# Changing a nanobody against a winged helix-turn-helix protein

The target is a winged helix-turn-helix domain-containing protein from Gammaproteobacteria: MNRKHLSNASANAQRKRLLEALKSLGAVNTLYARDRLNIMAPAPRVKELREQGHLIHTDRISITDQNGFLHRNVARYVLIQLAGEKTEK

The starting nanobody binder, numbered sequentially along its chain: QVQLVESGGGLVQAGGSLRLSCAASGSTFSKYTMGWYRQAPGKQRDFLAVITSDGSTRYADSVKGRFTISRDNAKNTAYLQMNSLKVEDTAVYYCAATLGRDPPEMYWGQGTQVTVSS

Co-folded model of the target and the binder:
Amino acid sequence: MNRKHLSNASANAQRKRLLEALKSLGAVNTLYARDRLNIMAPAPRVKELREQGHLIHTDRISITDQNGFLHRNVARYVLIQLAGEKTEK
Amino acid sequence: QVQLVESGGGLVQAGGSLRLSCAASGSTFSKYTMGWYRQAPGKQRDFLAVITSDGSTRYADSVKGRFTISRDNAKNTAYLQMNSLKVEDTAVYYCAATLGRDPPEMYWGQGTQVTVSS
């Protein structure tokens, strides 16, 4: 058993899931990342995606969850531009 | 700081088309990456489309093929052409501007209502 190797493969898998969600939805907040993408700590993954050259905006939003609890200052990550992206018109 | 004003919203029948405008002032428009977002009641603000300062575009999967973002730097305006509108497209539509730095700073308009009736 080697949890360190599983963690590294998990981080790569997390970045792939996060990037695909960002491409499809345009934005992913921390609650969505945890609940739908199984990413408990999305901020390090976003930092890694930025290091790969993806242009990602972070803002803060308030979300009321399905249980009625308000979550303030929730990070939302907005994909502005993919690394190396040039889109033909 | 850039100021953004959306216009062109209204009531439209399903299957119809609508063109939104986002007029920018107070800064150099040509440097900004421009985006369109929407927010339906009770939902978070969703990404629709973005156009970079050099004209590259990206779309949410839900609107690809139906929506087209464009810009006219001479008029300091970004546009969203919306075709084949569906009832689920009903929302307040917002434009956004950013200089595209990491971390980017986002500026928002006040929104324009689009209502799609069946």

All structures and effects on binding here are computed predictions, not measurements.

1. What does T57N/R58F/D102Q do to the binder's CDR2 and CDR3 loops? The starting design, our baseline, has no reliable placement on the target, so the old residues have no known partners. The combination is predicted to be harmful. The variant's position is also uncertain, leaving no contacts to explain why.

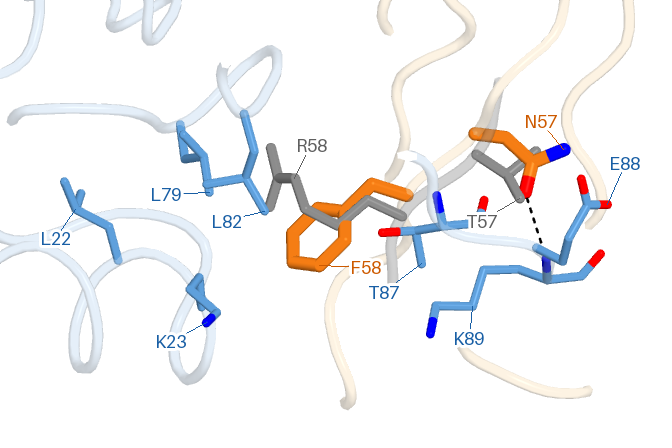
R58F and T57N near target K23, L79 and T87, with old side chains gray, new ones orange and target residues blue. In every panel, a dashed line is a polar contact in that particular model; a bond that most other predictions lack is treated as absent in the text.

2. How about R58Y/M106T, which makes a charged CDR2 residue aromatic and shortens one in CDR3? Binding is predicted to weaken, and no trustworthy interface appears.

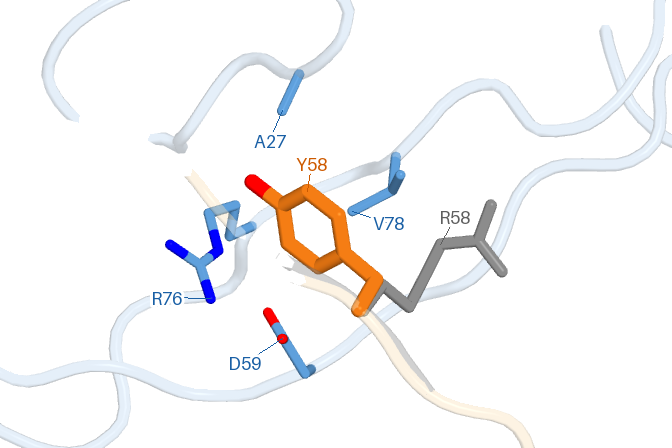
R58Y near target A27, R76 and V78, with the old binder overlaid on the new pose.

3. What happens when T33L/R101I/D102E adds hydrophobic groups to CDR1 and CDR3 and lengthens an acid? This step is predicted to be harmful, again without a dependable pose.

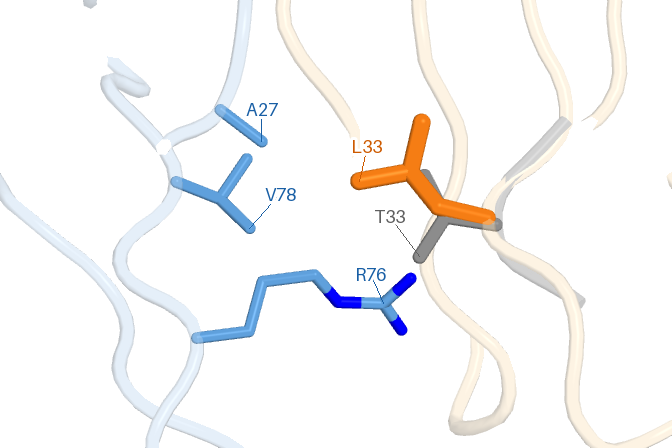
T33L near target A27, R76 and V78, with the old binder overlaid on the new pose.

4. What if G55M/G100L/D102F replaces two flexible glycines and an acid with bulky hydrophobic residues? The prediction is weaker binding. The binder's position remains unresolved.

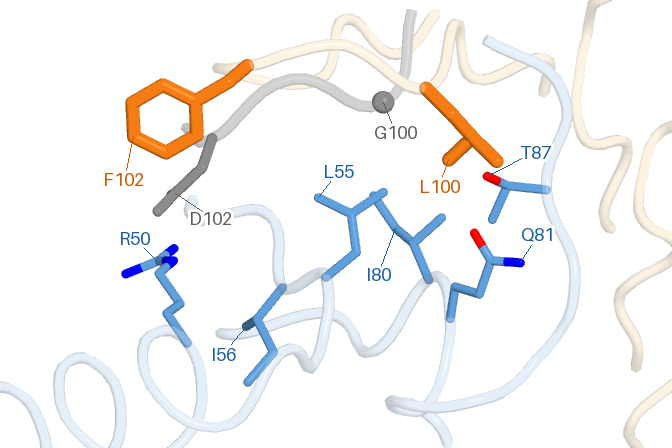
G100L and D102F near target R50, L55 and I80.

5. How does the binder respond to the extra positive charge of T52R/D54T/G100K in CDR2 and CDR3? The set is predicted to be harmful, with no reliable contacts to suggest a cause.

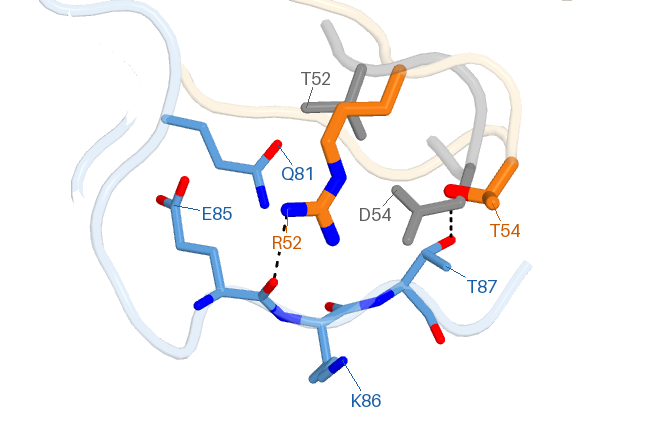
T52R and D54T near target Q81, E85 and K86.

6. What comes of S56N/P104I, which puts an amide in CDR2 and removes a rigid CDR3 proline? The pair is predicted to be harmless but brings no clear gain or settled pose, so the baseline stays.

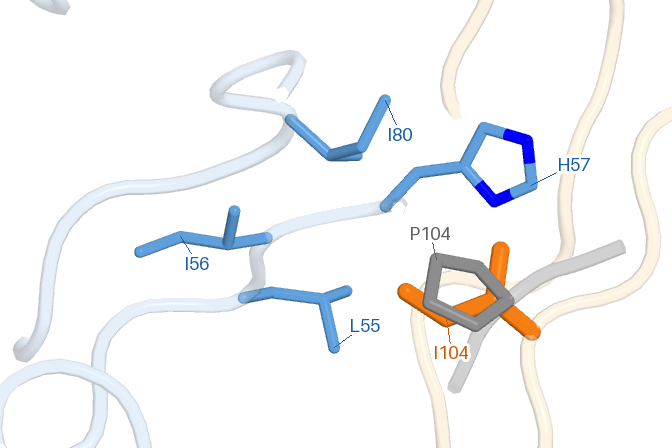
P104I near target L55, H57 and I80.

7. What about Y59F/G100Q/R101T, which removes a CDR2 hydroxyl and gives CDR3 two neutral polar side chains? These changes are predicted to weaken binding, and the docking stays uncertain.

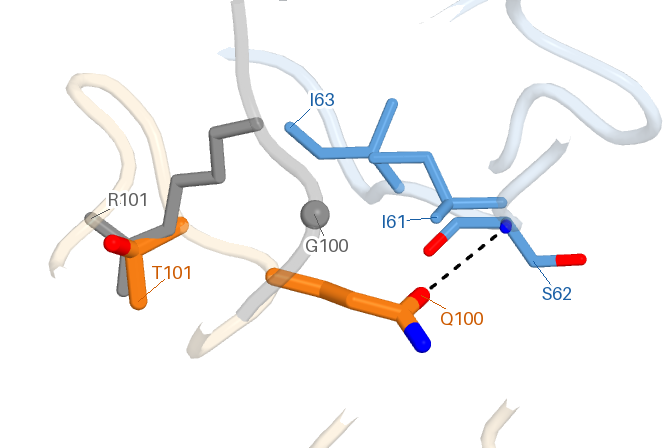
G100Q and R101T near target I61, S62 and I63, with the old binder overlaid on the new pose.

8. How does R58K/D102M fare, keeping a positive charge in CDR2 while making a CDR3 acid hydrophobic? It is predicted to be harmful. There is no credible interface to interpret.

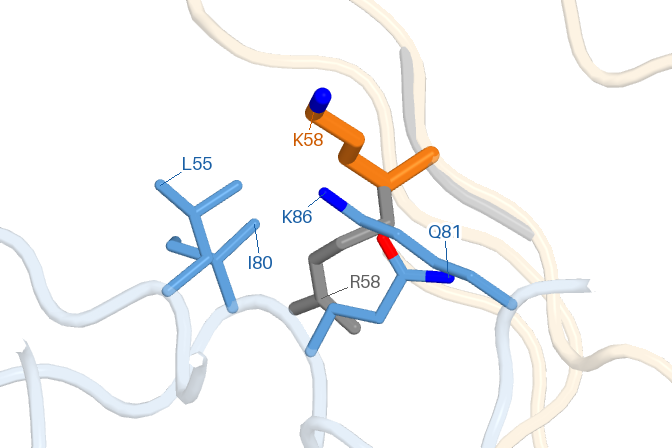
R58K near target L55, I80 and K86, with the old binder overlaid on the new pose.

9. What follows from D54G/D102N, which removes an acid from each of CDR2 and CDR3, neither with a known partner? Binding is predicted to strengthen greatly, and this becomes the baseline. The binder now has a defined pose, with its G54 forming a backbone-to-backbone hydrogen bond to target K86. Its N102 rests against target R50 and L55 and hydrogen-bonds to the backbone of target H54 and I56. Glycine may let CDR2 bend into place, while asparagine can donate hydrogen bonds that aspartate cannot. Neither change is tested alone, so the credit is shared.

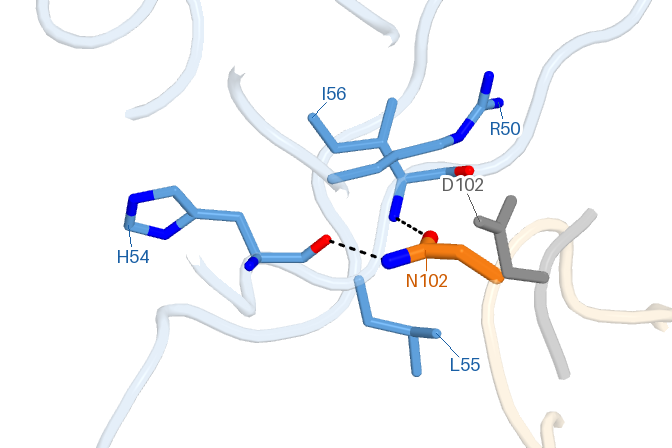
D102N beside target R50, H54, L55 and I56.

10. What does T52L/S56Q do in CDR2? Binder T52 lies against target Q81 and E85 and hydrogen-bonds to the K86 backbone, while binder S56 touches E85. The pair is predicted to be harmful. L52 keeps the packing but lacks a hydroxyl for the bond, and Q56 now bonds to the K86 backbone instead. Hydrogen bonds from binder T33 to target Q81 and binder G54 to target K86 also disappear. The larger side chains may shift the loop unfavorably.

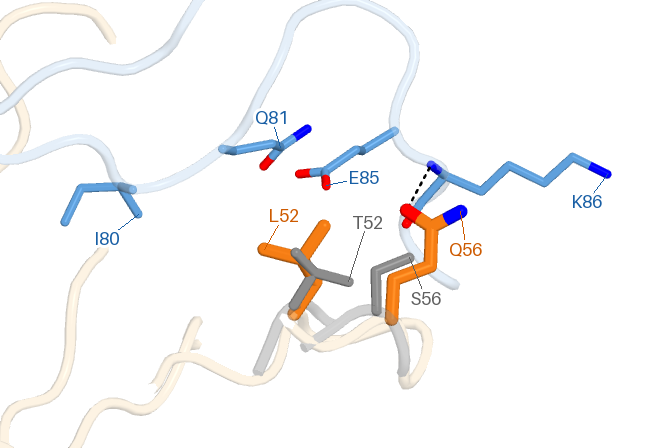
T52L and S56Q beside target Q81, E85 and K86.

11. And V50Q/N102Y? Binder V50, in CDR2, only grazes target I80, while binder N102 packs against target R50 and L55 and bonds to the backbone nearby. Binding is predicted to weaken sharply, and the pose becomes unreliable. Tyrosine probably cannot reproduce the small amide's bonds, though a polar glutamine beside hydrophobic I80 could also be responsible.

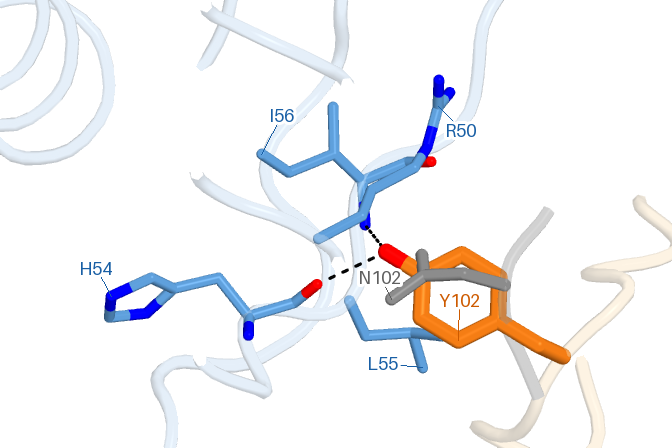
N102Y with target R50, H54, L55 and I56.

12. What happens when T33A/R101S shrinks two side chains? In CDR1, T33 packs against target I80 and hydrogen-bonds to Q81, while R101 in CDR3 brushes target L55. The step is predicted to be helpful and becomes the baseline. A33 and S101 make only light contact with I80 and L55, respectively. Elsewhere, binder F47 meets target A27, binder R58 meets target K23, and binder S56 hydrogen-bonds to target E85. Binder R58 loses its bond to the target L79 backbone, and binder T52 and G54 lose theirs to K86. Less bulk may allow a better overall fit, and the K86 bonds look dispensable.

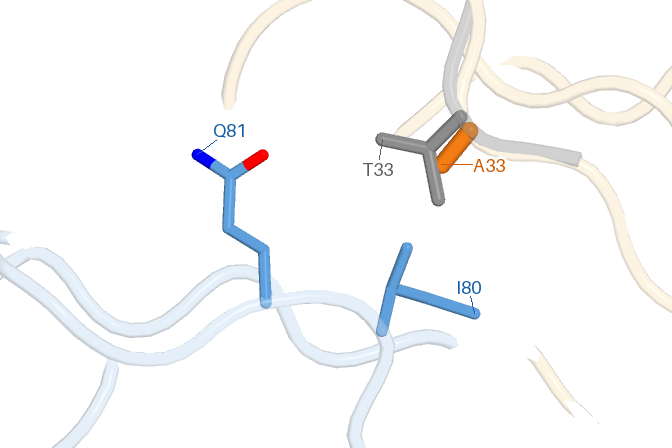
T33A beside target I80 and Q81.

13. How does T98I/G100L/M106A affect CDR3? T98 sits against target I80, G100 hardly reaches target L55, and M106 lies on target H57. Predicted binding strengthens, and all three changes join the baseline. I98 and A106 keep the same partners, while L100 now packs against L55. Binder R58 regains its bond to the target L79 backbone. Binder N102 trades packing on target R50 for a bond to its backbone, and binder P103 moves against R50. Binder D46 loses a salt bridge to target R76, and binder D61 leaves target L25. Better hydrophobic coverage of L55 and I80 plausibly outweighs these losses, although no change is isolated.

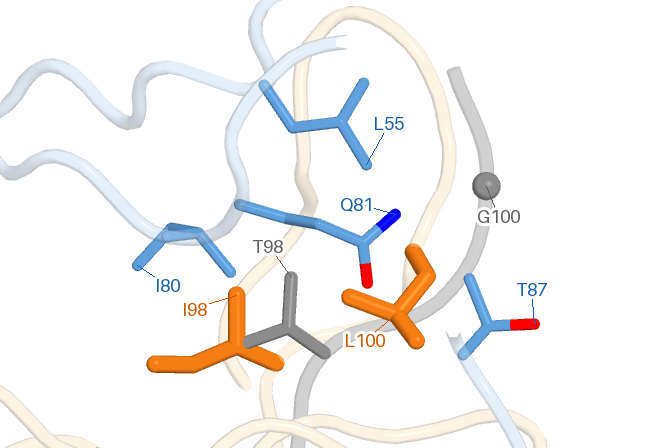
G100L and T98I beside target L55, I80 and Q81.

14. What about S56I/L99T/A106M? Binder S56 hydrogen-bonds to target E85, L99 has no consistent partner, and A106 touches target H57. The combination is predicted to be harmless, with no real gain, so the baseline stays. Binder I56 packs against E85 without the bond, T99 still lacks a partner, and M106 contacts H57. Binder S30 leaves target E88, and binder R58 loses its bonds to the target L79 and I80 backbone. The contacts do not explain why these losses cost so little.

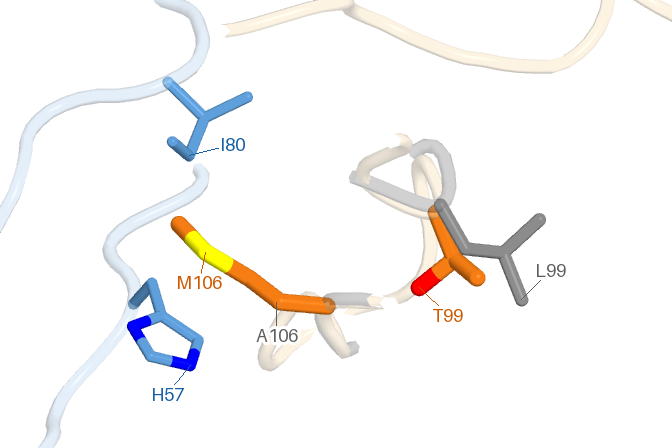
A106M and L99T with target H57 and I80.

15. What does S56I/I98T do, replacing the serine bonded to target E85 and the isoleucine resting on target I80? It is predicted to be very harmful, and the binder no longer docks reliably. Since S56I is tolerated in step 14, suspicion falls on I98T, which reduces hydrophobic surface beside I80. Earlier baselines dock with T98, however, so its effect probably depends on the surrounding changes.

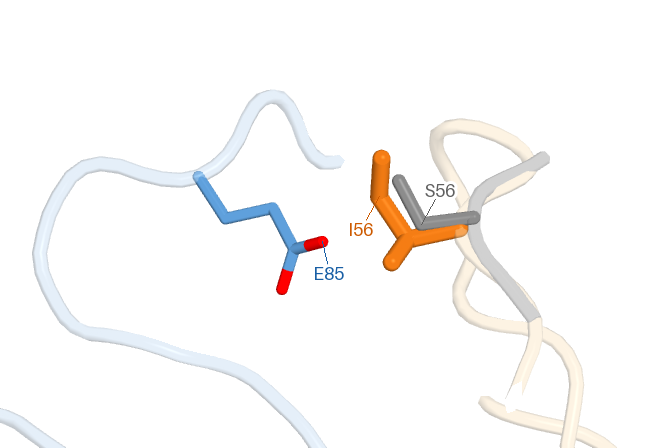
S56I near target E85, with the variant overlaid on the earlier design's pose.

16. What is the effect of S30D/S101N/P103A? In CDR1, S30 contacts target E88, while in CDR3, S101 skims target L55 and P103 lies against target R50. Together they are predicted to weaken binding greatly, leaving the pose uncertain. Aspartate may repel E88, asparagine may crowd the loop, and losing proline may loosen it, but these effects cannot be separated.

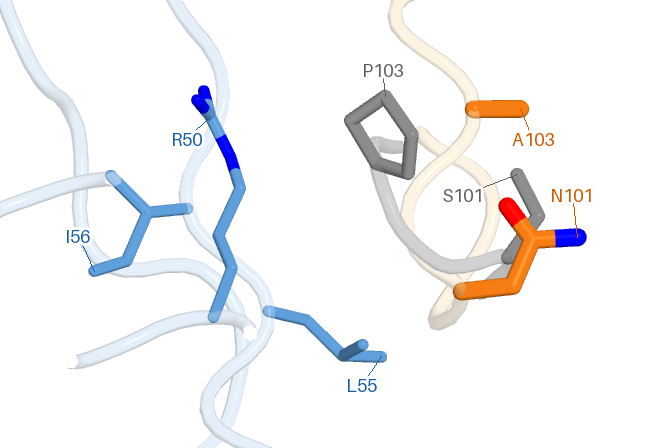
P103A and S101N near target R50, L55 and I56, with the variant overlaid on the earlier design's pose.

The best design is the baseline from step 13, carrying T33A/D54G/T98I/G100L/R101S/D102N/M106A. It has a confident modelled interface and is predicted to bind far more strongly than the start.

Its sequence is: QVQLVESGGGLVQAGGSLRLSCAASGSTFSKYAMGWYRQAPGKQRDFLAVITSGGSTRYADSVKGRFTISRDNAKNTAYLQMNSLKVEDTAVYYCAAILLSNPPEAYWGQGTQVTVSS

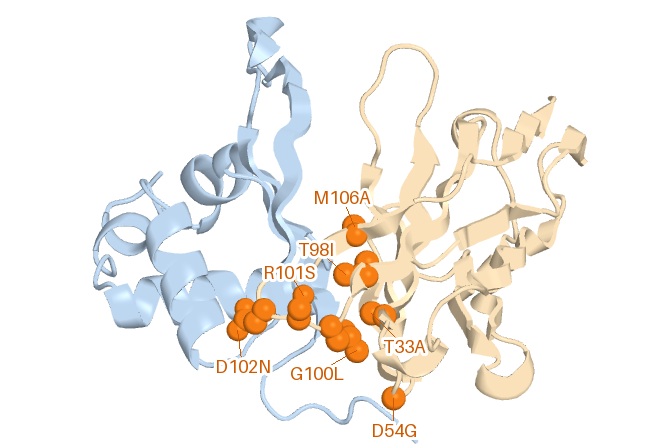
The final complex, with the target pale blue, the binder pale orange and side chains that differ from the start as orange spheres.

For this target, the predictions favor hydrophobic coverage of the strand residues L55, I56, H57 and I80, supplied by binder I98, L100 and P104. They also favor a small amide at binder 102 that bonds to the target backbone near R50, with P103 packed alongside. Small residues suit binder 33, 54 and 101, while 106 accepts alanine or methionine.

Around that core, binder R58 bonds to the target L79 and I80 backbone and forms a salt bridge with E85, which binder S56 also hydrogen-bonds. The framework contributes too: binder F47 covers target G26, A27 and V78, and binder Q44, R45 and K64 hydrogen-bond to target S62, R76 and S24, respectively.

The predictions argue against enlarging binder 52 and 56 together, and advise caution with an aromatic ring at 102, a polar residue at 98, an acid at 30 or the loss of P103. Each warning comes from combined changes, so its individual weight remains uncertain.